Interviewer: The target is a lithostathine-like protein from Soricidae: MLMLPSKALPGMCWSLLPCLMTLSQVQGEQLLDTTPLTGRICPNGFMVYASHCYSFYTTPSTWMQASMDCQKWPSGQLVSILSESEASFVASLIRSNVNIYYYVWIGLYDPTEGSQPNGIGWEWSTNDMLKYRAWEVIPPSLPDPGFCGIVTESSGFRKWKDYNCDLKLPYVCKFKY

The starting minibinder is: QSSALAALRGMSPKELKKAFKALLKYMKKNGLASDEAIDAQLARVDGDDDDDEAVSAEVARRALFFLSFFYRQQLRRQQ

Co-folded model of the target and the binder:
Amino acid sequence: MLMLPSKALPGMCWSLLPCLMTLSQVQGEQLLDTTPLTGRICPNGFMVYASHCYSFYTTPSTWMQASMDCQKWPSGQLVSILSESEASFVASLIRSNVNIYYYVWIGLYDPTEGSQPNGIGWEWSTNDMLKYRAWEVIPPSLPDPGFCGIVTESSGFRKWKDYNCDLKLPYVCKFKY
Amino acid sequence: QSSALAALRGMSPKELKKAFKALLKYMKKNGLASDEAIDAQLARVDGDDDDDEAVSAEVARRALFFLSFFYRQQLRRQQ
């Protein structure tokens, strides 16, 4: 693929599939509270935990598409999960939906693509340190491993698995407000 | 291959921004992400002040991230 990468142009049609983009409407309330006694101000449709805002989007997206969508806000990223209490909050956010979801994108990915053992190469897209670990199965969980991270309904959305980055899933965004 | 990713890492910030802008336009034309998300990134690239090194570096880092991810995915699909 020498010529294609050196052009650095997305003339390749691999991700051109005109995948439906079902709009997931963030049902928002305008949160213009100027008295942040709790130290938080989140836009409409976002839930608050600690010093961050979170939202769950149901439009099926690849990991890259979801990451880009979360970045529409200045500090927005796919969610990092840095503690058990944050894991519980994110799980509650996902479970509060009417529909049944089995896999949801989070901000985990492996830029080393499996060259490091025991999940060592994995990173949060937020650049948070990966100290809290909640692997349901330490990667690789499948013979054809994925290099993006999900939370699973089977773990109550509290544990992580590696998954194929090209598959389309709902996702959770996190940003500091 | 890894040589393609190495080429991306050697690109100047201007080259990275140009390539990323092309990727964004491609994604928008083909509906590969929300128009809102793509337009936000395009606005950052177009509004980048080359004289503000911190802002320009952040735009270049985002460009490198998405371009690298895109090429990794393309390489994997061809295998």

Designer: All structures and binding effects described here are computed predictions, not laboratory measurements.

Interviewer: The first variant gives the binder threonine in place of Arg62, tyrosine in place of Phe69 and tyrosine in place of Arg72. What happens?

Designer: Arg62 grazes target Gln71, Phe69 sits against target Trp63, Met64, Cys148 and Cys165, and Arg72 lies along target Pro111 and Glu113. Predicted binding is far weaker, with no reliable pose. Tyrosine's hydroxyl may suit Phe69's nonpolar patch poorly. The starting design remains the parent, the best so far.

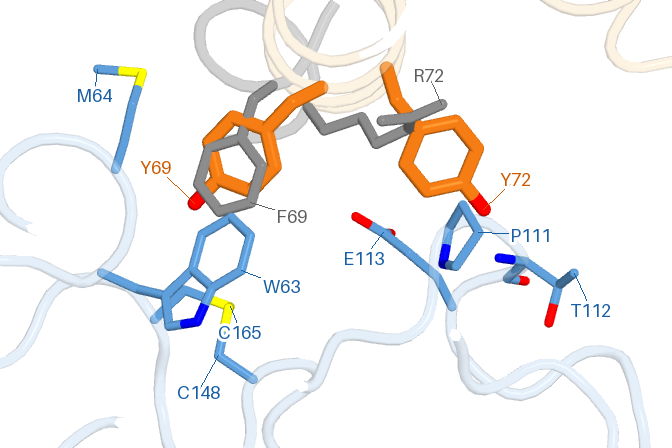
Tyrosines in place of Phe69 and Arg72, with old side chains gray, new ones orange, and target residues including Trp63, Pro111 and Cys148 blue. These views use one predicted model apiece and draw its polar contacts as dashes; some don't hold up in repeat predictions, and the text doesn't count them.

Interviewer: What about leucine in place of Ala40, leucine in place of Phe66 and phenylalanine in place of Leu75?

Designer: Ala40 meets target Lys72, Phe66 covers target Met64, Ser67, Met68 and Gln71, and Leu75 has no lasting contact. This is expected to be a much weaker binder, and its placement is uncertain. Leucine may be too small to replace Phe66's ring.

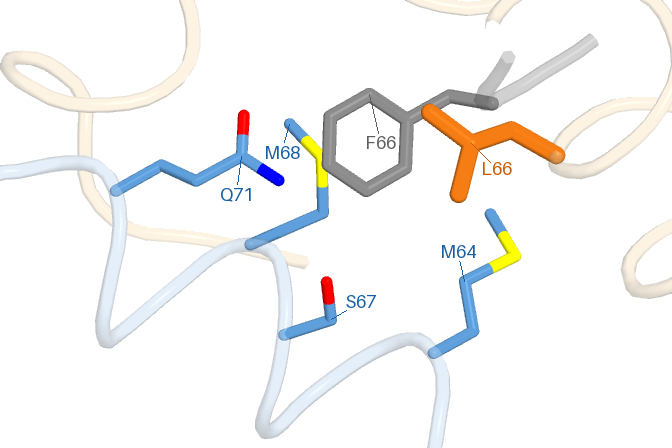
Leucine in place of Phe66, beside target Met64, Ser67, Met68 and Gln71.

Interviewer: And methionine in place of Phe66, glycine in place of Leu67 and leucine in place of Arg72?

Designer: Phe66 rests on the target helix around Met68, Arg72 on the target's Pro111 loop, and Leu67 has no regular partner. The mutations are predicted to destabilize the complex greatly, leaving no clear pose. Lost packing could contribute, as could glycine's tendency to loosen helices.

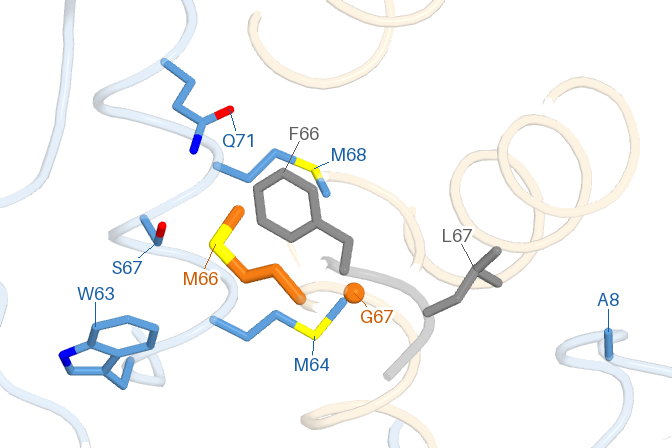
Methionine in place of Phe66 and glycine in place of Leu67, overlaid on the parent's pose near target Met64 and Met68.

Interviewer: How about methionine in place of Ala22, asparagine in place of Met27 and valine in place of Arg77?

Designer: Ala22 lies off the interface, Met27 presses on target Met64 and Met68, and Arg77 forms a salt bridge with target Asp166. The variant is far inferior by the score. In a different pose, Met22 brushes target Met3, Leu4 and Pro5, Asn27 only grazes target Met68, and Val77 has no stable contact. A short, polar asparagine probably covers the target's methionines poorly.

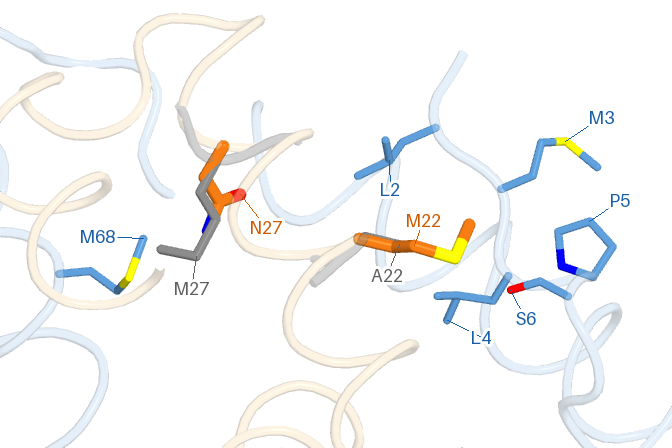
Methionine in place of Ala22 and asparagine in place of Met27, near target Met3 and Met68, with the parent overlaid on the new pose.

Interviewer: What follows from tyrosine in place of Leu23, valine in place of Arg72 and aspartate in place of Gln74?

Designer: Leu23 skims target Met64, Arg72 contacts target Pro111 and Glu113, and Gln74 holds nothing on the target. Predicted binding is much weaker, and no dependable arrangement emerges. Valine may lack the reach for that loop, and both it and aspartate are poor helix formers.

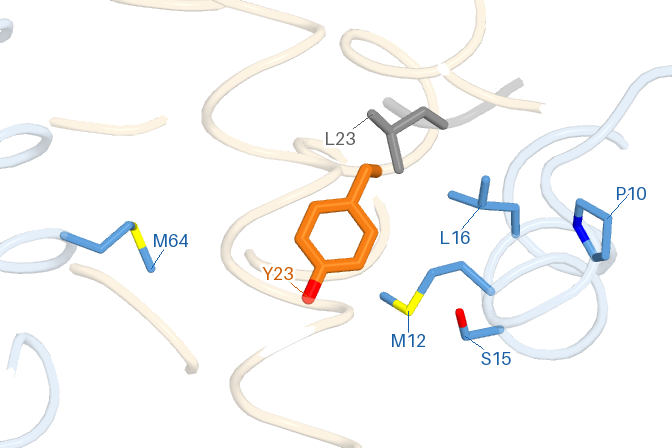
Tyrosine in place of Leu23, with target Met12, Leu16 and Met64.

Interviewer: Take asparagine in place of Arg44, valine in place of Arg62 and tryptophan in place of Phe65.

Designer: Arg44 hydrogen-bonds to the backbone of target Gln71, a residue Arg62 brushes, while Phe65 leans on target Trp63 and Tyr109. A far weaker binder is expected, without a settled pose. The shorter asparagine might miss that backbone, and tryptophan might crowd the target's rings.

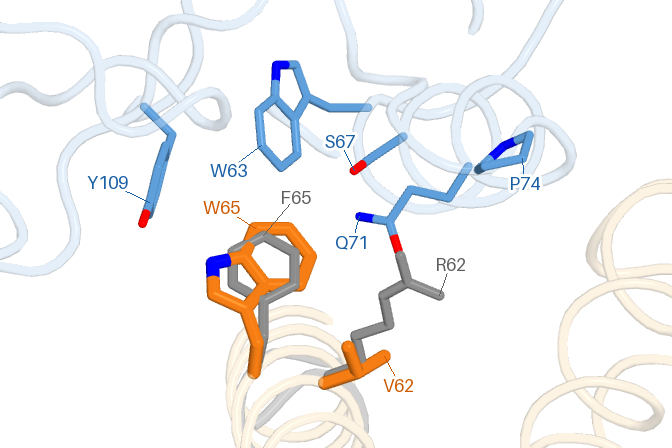
Tryptophan in place of Phe65 and valine in place of Arg62, overlaid on the parent's pose near target Trp63, Gln71 and Tyr109.

Interviewer: What of tyrosine in place of Arg62, leucine in place of Arg76 and arginine in place of Gln78?

Designer: Arg62 lightly touches target Gln71, Arg76 pairs with target Glu113 and rests on target Phe147, and Gln78 is unengaged. By the score, this is greatly inferior. Its position is unresolved, but leucine cannot form Arg76's salt bridge, which may be part of the cost.

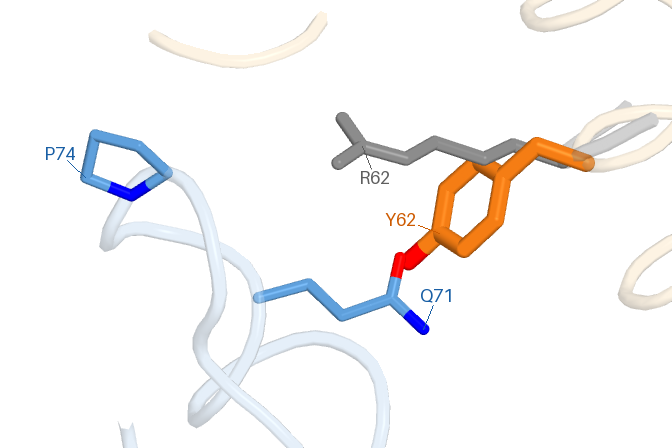
Tyrosine in place of Arg62, overlaid on the parent's pose beside target Gln71 and Pro74.

Interviewer: And glutamate in place of Pro13, lysine in place of Ala22 and lysine in place of Arg77?

Designer: Only Arg77 engages the target, through its salt bridge to Asp166. Predicted binding is stronger, so this becomes the parent, with all three mutations. Glu13 and Lys22 make no persistent contact, Lys77 scarcely reaches target Asp166, and binder Ala37 loses its packing against target Asp69. The contacts don't explain the gain.

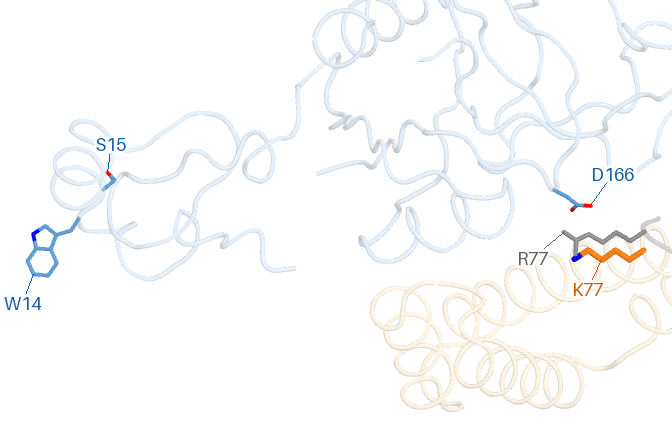
Lysine in place of Arg77, with target Trp14, Ser15 and Asp166.

Interviewer: Consider tyrosine in place of Gln41, tyrosine in place of Phe69 and alanine in place of Phe70.

Designer: Gln41 hydrogen-bonds to target Gln71, Phe69 occupies the patch beside target Trp63, and Phe70 covers target Met64. This is predicted to destabilize the complex severely, and no trustworthy pose results. Tyr69 is again a suspect, though alanine also removes a ring from the interface.

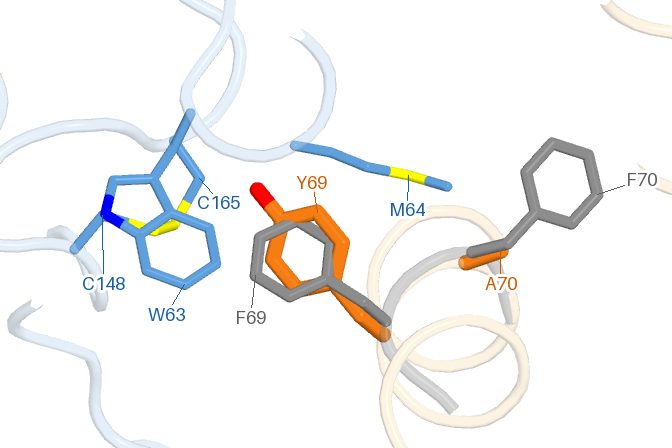
Tyrosine in place of Phe69 and alanine in place of Phe70, overlaid on the parent's pose near target Trp63, Met64, Cys148 and Cys165.

Interviewer: What about phenylalanine in place of Leu23, tryptophan in place of Arg62 and leucine in place of Phe65?

Designer: Leu23 grazes target Met64, Arg62 skims target Gln71 and Ser75, and Phe65 spans target Trp63 and Tyr109. The variant is expected to be a weaker binder. Phe23 brushes target Met68, Trp62 lies against target Gln71, Gln77 and Ser125, and Leu65 retains only target Tyr109. Binder Gln41 gains packing on target Gln71 and binder Arg76 a salt bridge to target Asp166, but binder Met27 and Phe70 both release target Met64. The lost nonpolar packing may outweigh the additions.

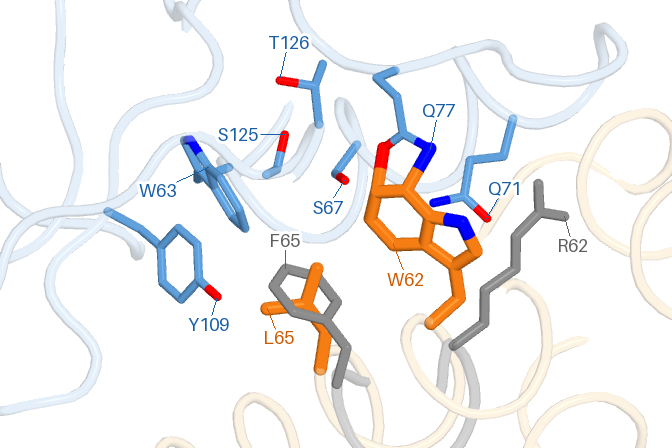
Leucine in place of Phe65 and tryptophan in place of Arg62, near target Trp63, Gln71, Tyr109 and Ser125.

Interviewer: And glutamine in place of Glu36, leucine in place of Phe66 and alanine in place of Phe70?

Designer: Glu36 forms a salt bridge with target Lys72, and both phenylalanines press on target Met64. Predicted binding is far weaker, with the docking uncertain. Removing both rings plausibly hollows out the interface, while neutral glutamine gives up the charge pairing.

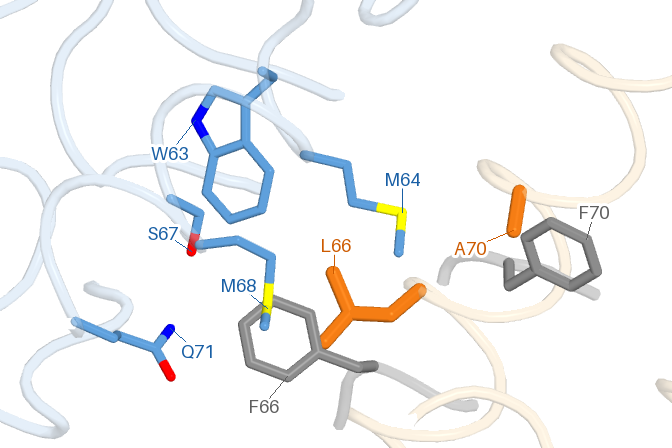
Leucine in place of Phe66 and alanine in place of Phe70, beside target Met64, Met68 and Gln71.

Interviewer: How about aspartate in place of Glu36, leucine in place of Arg44 and lysine in place of Phe65?

Designer: Their target partners are, respectively, Lys72, the Gln71 backbone, and the rings of Trp63 and Tyr109. The result is inferior by the score, and the pose shifts. Asp36 keeps the salt bridge but approaches the like charge of target Asp69, Leu44 disengages, and Lys65 hydrogen-bonds to target Asn127. Binder Arg62 gains a hydrogen bond to target Gln71 as binder Gln41 loses one. The new bonds probably cannot repay the lost aromatic packing and backbone bond.

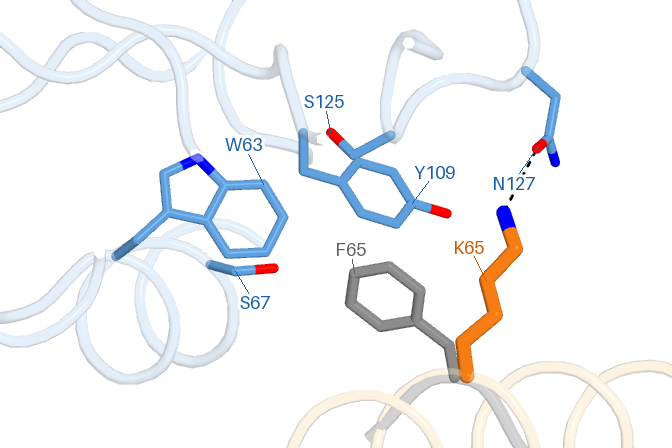
Lysine in place of Phe65, with target Trp63, Tyr109 and Asn127.

Interviewer: What comes of leucine in place of Glu36, asparagine in place of Arg72 and phenylalanine in place of Gln73?

Designer: Glu36 pairs with target Lys72, Arg72 lines target Pro111 and Glu113, and Gln73 hydrogen-bonds to target Asp166. A much weaker binder is expected, and it cannot be placed reliably. One likely cost is that Leu36 and Phe73 offer nothing polar to charged partners.

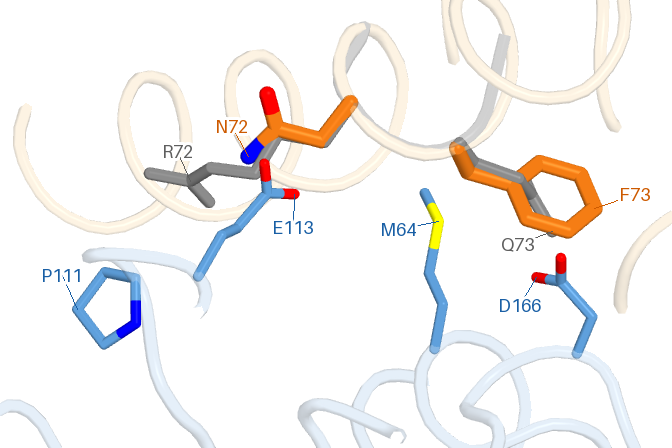
Asparagine in place of Arg72 and phenylalanine in place of Gln73, overlaid on the parent's pose near target Pro111, Glu113 and Asp166.

Interviewer: Take asparagine in place of Ala33, histidine in place of Arg62 and leucine in place of Phe66.

Designer: Ala33 brushes target Gln65 and Met68, Arg62 grazes target Gln71 and Ser75, and Phe66 sits squarely on the target helix. The set is predicted to destabilize the complex greatly, with no definite pose. Since the other two contacts are light, suspicion falls on losing Phe66, though no variant isolates it.

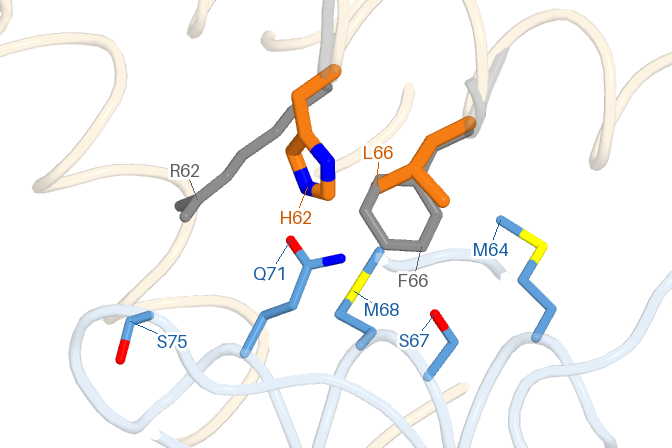
Leucine in place of Phe66 and histidine in place of Arg62, overlaid on the parent's pose near target Met64, Met68 and Gln71.

Interviewer: And valine in place of Phe20, phenylalanine in place of Ile38 and leucine in place of Arg76?

Designer: Phe20 and Ile38 just reach target Met68, and in this parent Arg76 only skims target Phe147. Predicted binding is much weaker, and the pose is unresolved. Such light contacts don't explain it; perhaps the size changes disturb the binder's own core.

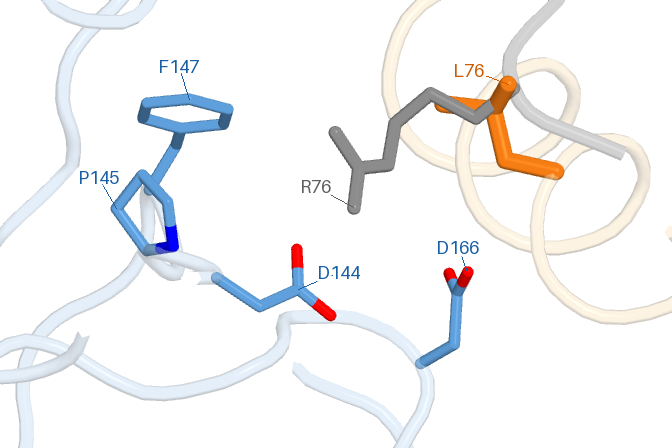
Leucine in place of Arg76, overlaid on the parent's pose near target Phe147 and Asp166.

Interviewer: What of tyrosine in place of Glu36, glutamate in place of Ala40 and asparagine in place of Gln41?

Designer: Glu36 and Ala40 meet target Lys72, and Gln41 hydrogen-bonds to target Gln71. This variant is far inferior by the score. Tyr36 rests on that lysine without a salt bridge, Glu40 has no lasting contact, and Asn41 merely brushes target Met68 and Gln71. Binder Ala33 and Arg62 gain packing on those two residues, respectively, but the lost polar bonds seem to matter more.

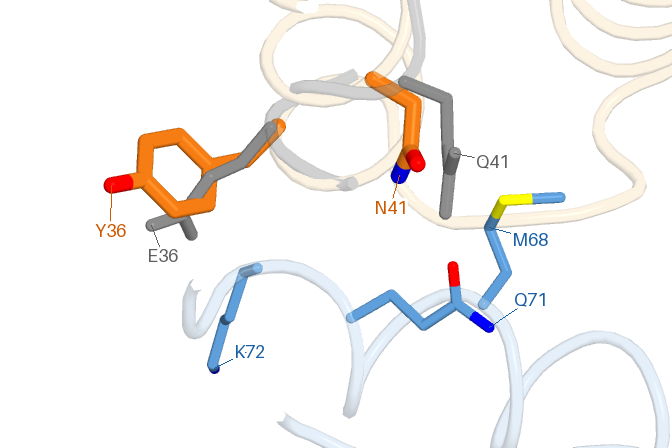
Asparagine in place of Gln41 and tyrosine in place of Glu36, with target Met68, Gln71 and Lys72.

Interviewer: Consider tryptophan in place of Phe66, glutamine in place of Phe69 and glutamate in place of Phe70.

Designer: These rings gather around target Met64. Predicted binding is far weaker, with no credible pose. Glutamine and glutamate likely pay to shed water against this nonpolar surface, and tryptophan may be too bulky.

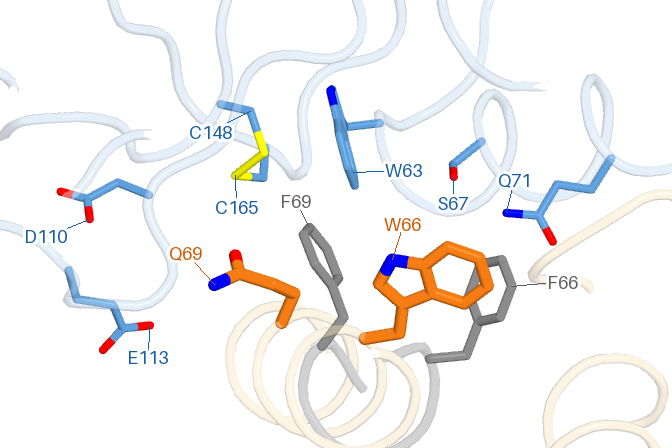
Tryptophan in place of Phe66 and glutamine in place of Phe69, overlaid on the parent's pose near target Trp63, Ser67 and Cys148.

Interviewer: How about phenylalanine in place of Leu23, aspartate in place of Glu36 and tyrosine in place of Phe70?

Designer: Leu23 grazes target Met64, Phe70 presses on it, and Glu36 pairs with target Lys72. The mutations are predicted to stabilize the complex, and all three are kept. Phe23 and Tyr70 both lie against target Met64, while Asp36 holds the salt bridge despite nearby target Asp69. That aspartate gains a hydrogen bond from binder Ser34 and packing from binder Ala37, and binder Arg62 hydrogen-bonds to target Gln71. Fuller coverage of the methionine may help, but Phe23 and Asp36 also appear in inferior variants, so no single mutation earns the credit.

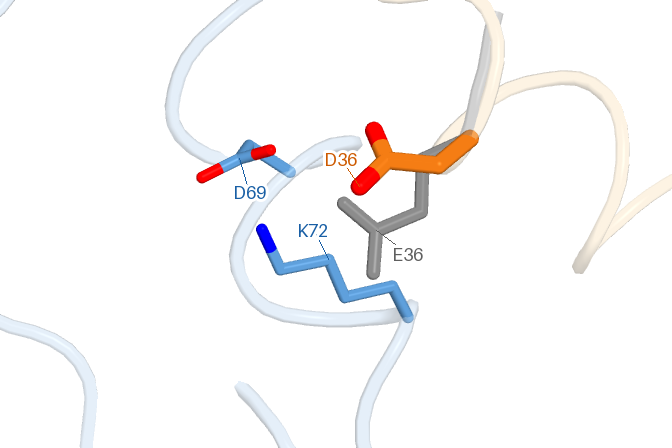
Aspartate in place of Glu36, beside target Asp69 and Lys72.

Interviewer: Which design is best overall?

Designer: That one, which carries Glu13, Lys22, Phe23, Asp36, Tyr70 and Lys77. It has a confidently predicted interface and is expected to be a stronger binder than the start: QSSALAALRGMSEKELKKAFKKFLKYMKKNGLASDDAIDAQLARVDGDDDDDEAVSAEVARRALFFLSFYYRQQLRKQQ

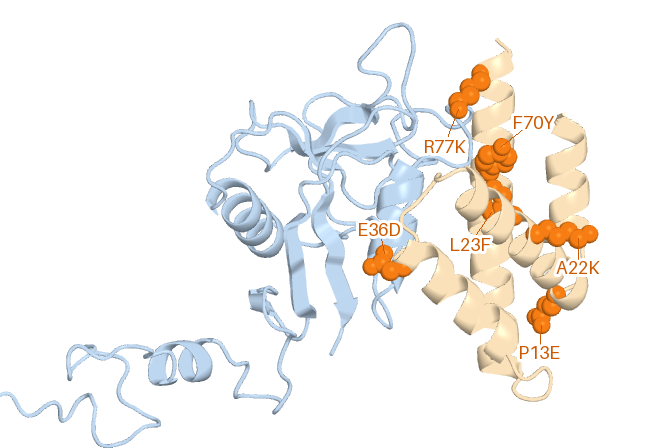
The whole final complex, with the target pale blue, the binder pale orange and side chains that differ from the start as orange spheres.

Interviewer: What does this target want from a binder?

Designer: The predictions favor nonpolar cover over target Trp63, Met64 and Met68. On the binder, that means phenylalanines at 65, 66 and 69, an aromatic ring at 70, and hydrophobic side chains at 23, 24 and 27.

Around that center, they favor an acidic residue at 36 for target Lys72, Ser34 for target Asp69, and long hydrogen-bonding side chains at 41, 44 and 62 for target Gln71. The best design also keeps arginines at 72 and 76 by target Glu113, and Gln73 for target Asp166.

They disfavor shrinking the central rings, replacing them with charged or amide side chains, and stripping the surrounding polar bonds. Tyrosine appears tolerated at 70 but is suspect at 69. Because the mutations come in groups, each preference remains an inference.